# Nanobody edits against ribonuclease VapC9

The target was ribonuclease VapC9, from Archaea.

Target sequence: MKVLLDTNILMAPEQLGLDVFSELERLGYLEWLVPQPVIEELSWLSEHSKKGRDRRAARVGLGLAARCARIPGYGEADDILETLAVDLGAAVLTSDRELKKRLSRRGITVIYPRQSRYLEIAMQKEY

Starting nanobody, numbered sequentially rather than by an antibody scheme: QVKLEESGGGLVQAGGSLRLSCAASGSTSGILLIGWFRQAPGKEREFVADILTVNNTTYYADSVKGRFTIYRDNYKNTVYLQMNSLKPEDTAVYYCNAFVGRPGRDYWGQGTQVTVSS

Predicted starting complex, target first:
Amino acid sequence: MKVLLDTNILMAPEQLGLDVFSELERLGYLEWLVPQPVIEELSWLSEHSKKGRDRRAARVGLGLAARCARIPGYGEADDILETLAVDLGAAVLTSDRELKKRLSRRGITVIYPRQSRYLEIAMQKEY
Amino acid sequence: QVKLEESGGGLVQAGGSLRLSCAASGSTSGILLIGWFRQAPGKEREFVADILTVNNTTYYADSVKGRFTIYRDNYKNTVYLQMNSLKPEDTAVYYCNAFVGRPGRDYWGQGTQVTVSS
Repeated sequence: MKVLLDTNILMAPEQLGLDVFSELERLGYLEWLVPQPVIEELSWLSEHSKKGRDRRAARVGLGLAARCARIPGYGEADDILETLAVDLGAAVLTSDRELKKRLSRRGITVIYPRQSRYLEIAMQKEY
Repeated sequence: QVKLEESGGGLVQAGGSLRLSCAASGSTSGILLIGWFRQAPGKEREFVADILTVNNTTYYADSVKGRFTIYRDNYKNTVYLQMNSLKPEDTAVYYCNAFVGRPGRDYWGQGTQVTVSS
């Protein structure tokens, strides 16, 4: 199964200690996709973020993105994630509540971190 | 688990040079960043330099740019810090650091003392 990763998720291992890729593997997501604008944002943050810890988290994010398939894209990050998810039949891993709602309304599978410990699929509950 | 062993610290006169070494062993394939922090007496530990292991891109603190060079031995899991034009304010304990992305975790060496005399 395919999953698209955003900037905040790729920075989370340094910031939160979350093992993103082991959790994705547990959920059956083995094709990790990163839009090119996400890589560009990480590159910018690694040099220009005001906090040294955030610059380091962005460097970690670049290292993790290098283990992913890079996907061409143009425009705003949220729009690109939605478009690519539809075009590629991919899930989206995000911590952004508004993006999660937007994608869920389009029938896109959303994965999100819970309590900085593990990933959960935002599927329809069976209750 | 990652083990880090530093060497190369010592006493040097201002304007001098030293080369620090850090040998990494154990589960080293998961290391995303490897490099150096330092801590002077009475101060917070601060970033010095690191290498992003996937492409060997280097990053430096502003206070050391142009004077310090970080590089890796591709064959031995060893990272080096070449320190040139040393100043008394470079006096600190230098720590090797490795960041592993699974889980997101830092590993630290024992530290090596660098003392720069006037």

All structures and binding outcomes here were computed predictions, untested by experiment.

## Mutant 1: L32I

L32I, in CDR1, ranked higher than the starting design. The leucine had rested against target L64 alone, whereas isoleucine lay along target V60, G63, L64 and R67. Binder S29 gained a backbone hydrogen bond to target R67, while binder F99 lost its packing against target R56. Branching closer to the backbone probably suited this largely nonpolar helix face. The mutant became the reference, the design on which further edits were made and judged.

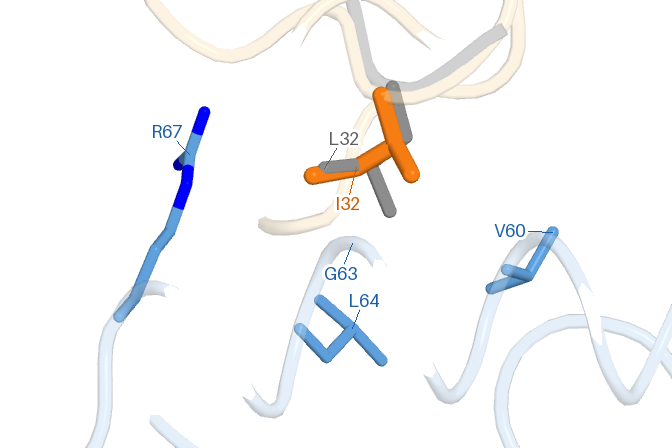
L32I beside target V60, G63, L64 and R67, with the old side chain gray, the new one orange and target residues blue. Here and below, any dashes link polar atoms that lie close in one sampled model; the description keeps to bonds found in a majority of the models.

## Mutant 2: F99D/P103H

The CDR3 pair F99D/P103H came out far behind in the prediction and was dropped. Binder F99 had covered target P13, E14 and V60. Aspartate still touched V60 and formed a salt bridge with target R56, but it left P13 and put a negative charge near E14. Binder H103 added a hydrogen bond to target D19, which proline had only leaned on, while binder R102 lost its salt bridge to target E25. The new polar contacts apparently could not repay the lost packing and added repulsion, though neither edit was tested alone.

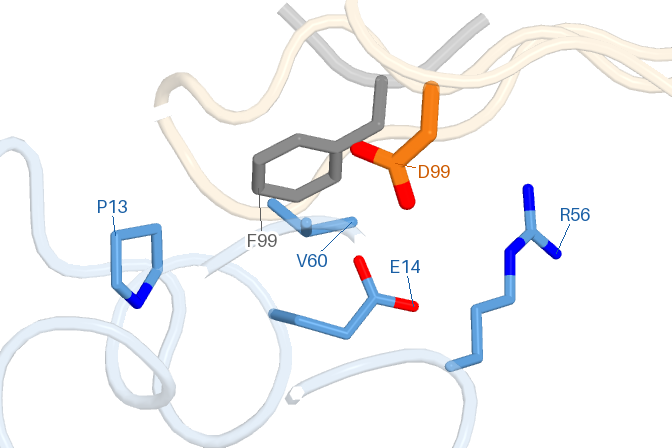
F99D with target P13, E14, R56 and V60.

## Mutant 3: G101L

G101L, in CDR3, was predicted to diminish binding. Glycine had only grazed target D19 and L64, and leucine reached target F21 and R67. However, binder I32 and L33 both lost contact with target V60, suggesting that the added bulk shifted CDR1 on the helix. The reference was unchanged.

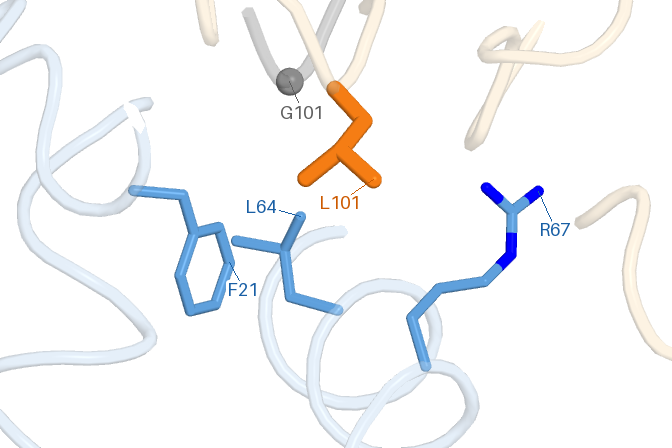
G101L with target F21, L64 and R67.

## Mutant 4: I32V/G101R

I32V/G101R was inferior by the score and was set aside. In CDR1, the shorter valine held on to target V60, G63 and L64 but no longer reached R67. In CDR3, arginine lay against target L64 and brought its positive charge close to target R67, which also lost its hydrogen bond with binder S29. Either repulsion or reduced packing could have been responsible.

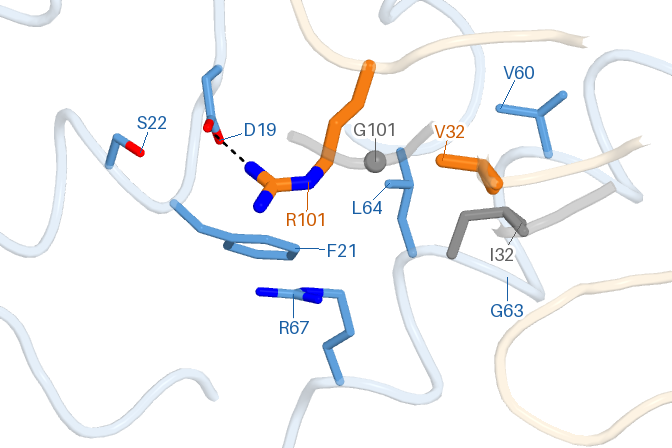
I32V/G101R with target residues including V60, G63, L64 and R67.

## Mutant 5: T57S/G104T

T57S/G104T came out ahead in the prediction. In CDR2, T57 had made no lasting contact, whereas serine hydrogen-bonded to target R59 through its side chain and backbone. In CDR3, G104 had merely brushed the target. Threonine settled against target P13, G17, L18 and D19, hydrogen-bonding to the L18 backbone and, through its own backbone, to D19.

Small hydroxyl side chains seemed well suited to these polar groups, although the credit could not be divided between the edits. Both joined L32I in the reference.

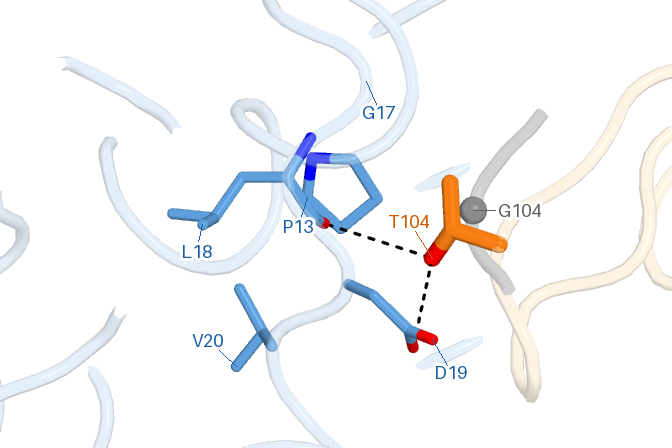
G104T with target P13, G17, L18, D19 and V20.

## Mutant 6: G30S/G101L

G30S/G101L ranked lower and was not kept. Serine at CDR1 position 30 scarcely met target R67, like the glycine before it. Binder L101 again reached target F21 and R67, but binder T104 lost its packing against target G17 and its hydrogen bond to the target L18 backbone. As in mutant 3, the leucine's new contacts came with losses elsewhere.

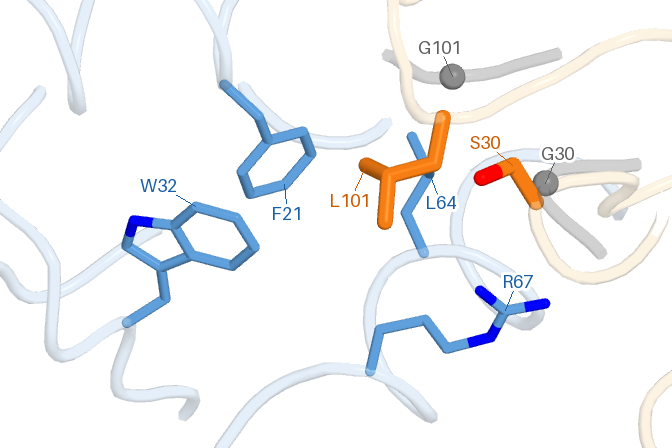
G30S/G101L with target F21, W32, L64 and R67.

## Mutant 7: G30S

G30S alone was predicted to be harmless, ranking about level with the reference. Glycine and serine both only skimmed target R67, and no other contact changed. This pointed to G101L as the likely liability in mutant 6. The reference kept its glycine.

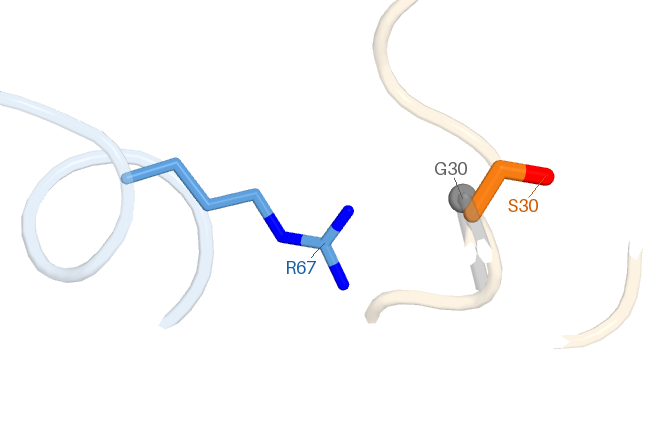
G30S with target R67.

## Mutant 8: Y59W/N97T

Y59W/N97T was predicted to boost binding. In CDR2, tyrosine had lain against target R55 and R59. Tryptophan stayed on R59 and added a hydrogen bond to target E47, plausibly because its broad ring could cover an arginine while its NH donated to a carboxylate. In CDR3, N97T gave up a hydrogen bond to target R56.

Elsewhere, binder F37 gained packing against target R56 and binder D50 against target R59, while binder L52 and S57 lost their contacts with R59. The contacts suggested tryptophan as a contributor, but no mutant isolated it. Both edits were carried forward.

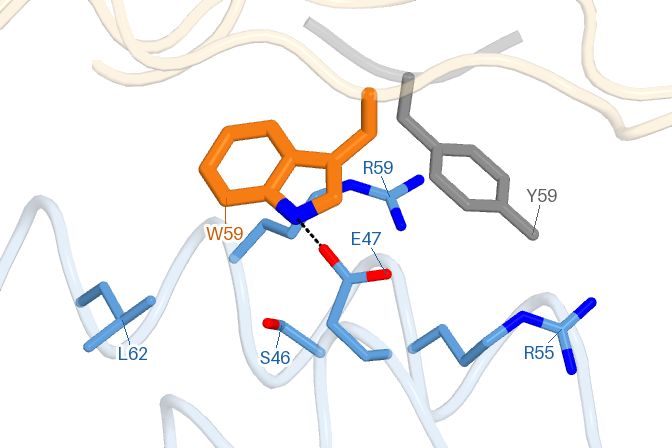
Y59W with target S46, E47, R55, R59 and L62.

## Mutant 9: L33K/F99H

L33K/F99H ranked far lower and was discarded. In the reference, CDR1 L33 had nestled against target R56, R59 and V60, and CDR3 F99 against target P13, E14 and V60. The mutant could not be placed reliably, so its contacts were unknown. Lysine may have been repelled by the arginines, and histidine offered a smaller, more polar ring than phenylalanine.

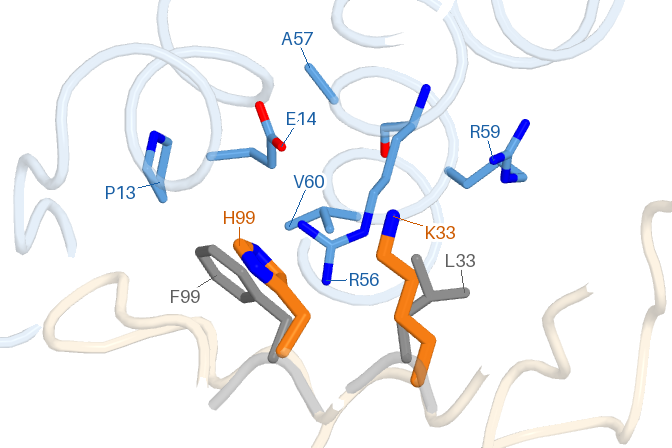
L33K/F99H laid onto the reference pose, with target residues including P13, E14, R56, R59 and V60.

## Mutant 10: D50L/R102Q

D50L/R102Q was predicted to be very harmful, and the reference stood. D50 in CDR2 had formed a salt bridge with target R59. R102 in CDR3 had paired with target E25 and rested on target W32. No dependable binding arrangement emerged for the mutant. Each edit removed a charge complementary to the target, a plausible cause that could not be assigned to either alone.

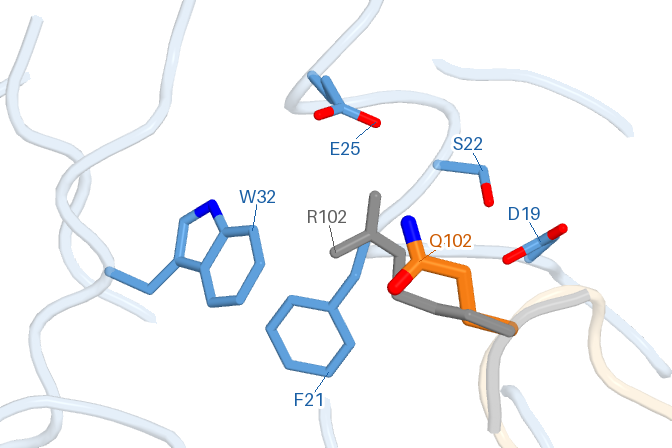
R102Q laid onto the reference pose, with target D19, F21, S22, E25 and W32.

## Mutant 11: L52M/G101L

With L52M/G101L, the design came out behind in the prediction. Methionine extended the reach of CDR2 position 52 from target G63 to L62 as well, and binder L101 met target F21 and L64. Meanwhile, binder L33 left target V60, and binder T104 lost its packing and hydrogen bond with target L18. Bulk at binder position 101 may again have unsettled existing contacts, though the methionine's share was unknown. Neither edit was kept.

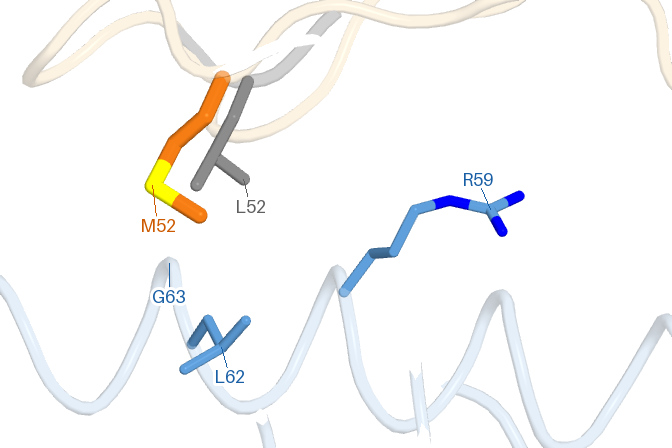
L52M with target R59, L62 and G63.

## Mutant 12: D50Y/F99L

By the score, D50Y/F99L was far inferior, and it was dropped. The modelled complex was too uncertain to show new contacts. Tyrosine replaced the CDR2 charge that had paired with target R59, and leucine replaced the CDR3 ring that had covered target P13, E14 and V60. Either loss, or crowding by the tyrosine, might have explained the result.

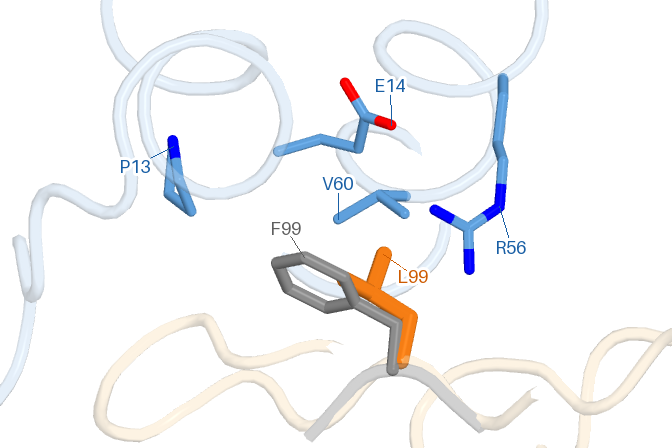
F99L laid onto the reference pose, with target P13, E14, R56 and V60.

## Mutant 13: I32V/R102S

I32V/R102S ranked about the same as the reference and was not adopted. Binder V32 kept target V60 and G63 but lost L64 and R67. Binder S102 traded the arginine's contacts with target E25 and W32 for hydrogen bonds to target D19 and S22, perhaps offsetting the losses. This tolerance cast suspicion on G101R in mutant 4 and D50L in mutant 10, without proving either case.

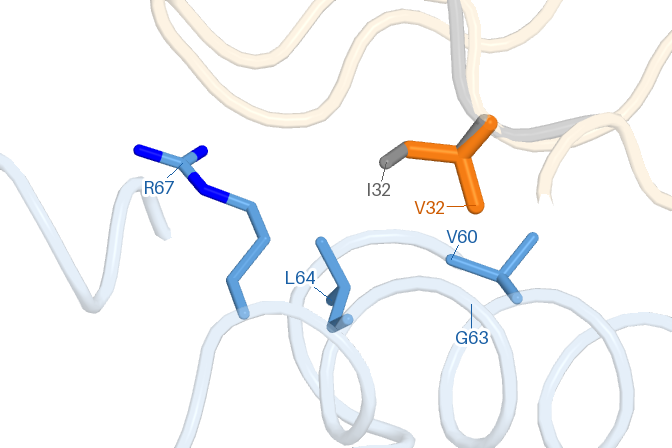
I32V with target V60, G63, L64 and R67.

## Mutant 14: L33D/P103N

L33D/P103N was predicted to diminish binding sharply, leaving the reference in place. The mutant had no trustworthy placement on the target. Aspartate in CDR1 might have complemented target R56 and R59, but it lacked the nonpolar surface that leucine had laid against them and V60. In CDR3, P103 had hardly touched target D19, though its rigid ring may have helped shape the loop.

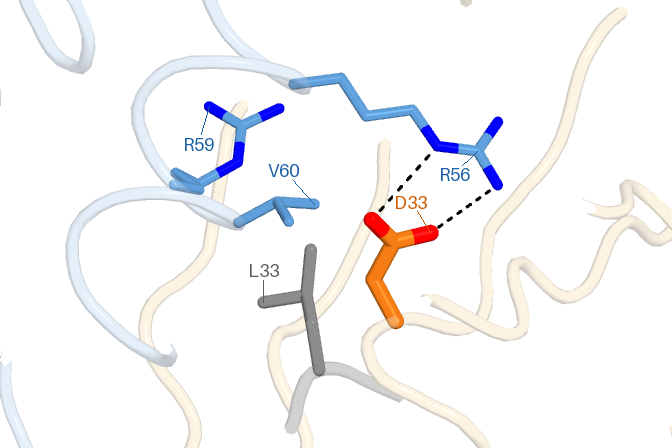
L33D with target R56, R59 and V60.

## Mutant 15: L33E/L52Q

L33E/L52Q fell far behind in the prediction and was rejected. Binder L33 had lain against target R56, R59 and V60, and L52 in CDR2 against target G63. The new contacts could not be modelled with confidence. Making both leucines polar probably removed hydrophobic cover from the target helix, which a negative charge near the arginines did not appear to replace.

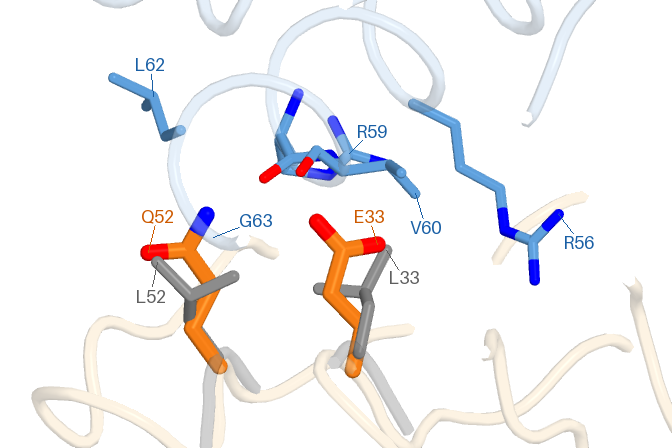
L33E/L52Q laid onto the reference pose, with target R56, R59, V60, L62 and G63.

## Mutant 16: I31L/L33F

The CDR1 pair I31L/L33F ranked far lower and was not kept. Binder I31 had made only glancing contact with target R67, whereas binder L33 had sat among target R56, R59 and V60. No reliable complex was predicted. Both edits preserved nonpolar character, so shape was the likelier problem: phenylalanine may have been too large, although an effect of I31L on the loop remained possible.

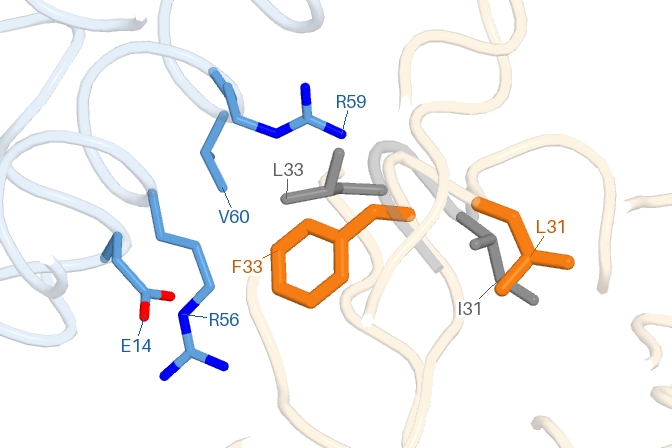
I31L/L33F with target E14, R56, R59 and V60.

## Final design: L32I/T57S/Y59W/N97T/G104T

Mutant 8 was the best design overall. It ranked far higher than the start, and its interface was predicted with confidence.

Final sequence: QVKLEESGGGLVQAGGSLRLSCAASGSTSGIILIGWFRQAPGKEREFVADILTVNNSTWYADSVKGRFTIYRDNYKNTVYLQMNSLKPEDTAVYYCTAFVGRPTRDYWGQGTQVTVSS

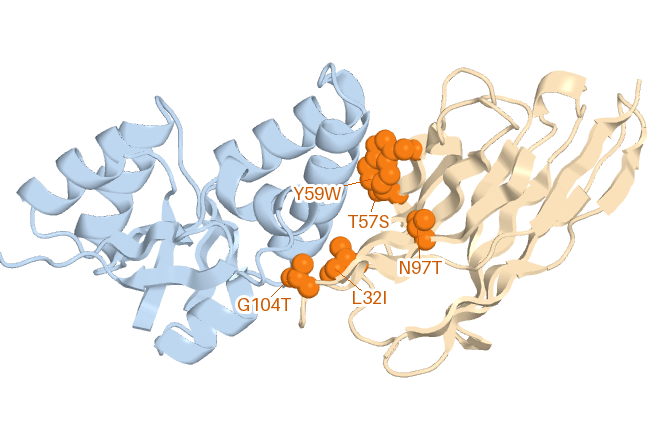
The whole final complex, with the target pale blue, the binder pale orange and side chains that differ from the start as orange spheres.

## What the predictions favored against VapC9

The predictions favored closely fitting nonpolar side chains along the target's helical surface from R56 to R67, supplied by binder I32, L33, L52, V54 and F99, with F99 also covering target P13 and E14. L32I was the only gain traced to a single edit. Around target R56 and R59, the favored design combined salt bridges from binder D106 and D50 with aromatic packing from W59 and framework residues F37 and F47. Binder W59 also hydrogen-bonded to target E47.

At the target loop from G17 to D19, binder T104 offered compact packing and hydrogen bonds. Binder position 102 appeared more adaptable, accepting arginine paired with target E25 or, alongside I32V, serine bonded to target D19 and S22.

The predictions favored keeping glycine at binder position 101, since every mutant with leucine or arginine there ranked lower despite new contacts. They also argued against replacing binder L33 with a charged or bulkier residue, removing the charge of binder D50, or exchanging the phenyl ring of binder F99. Every such mutant fell far behind, although each carried a second edit, so the importance of each position remained an inference.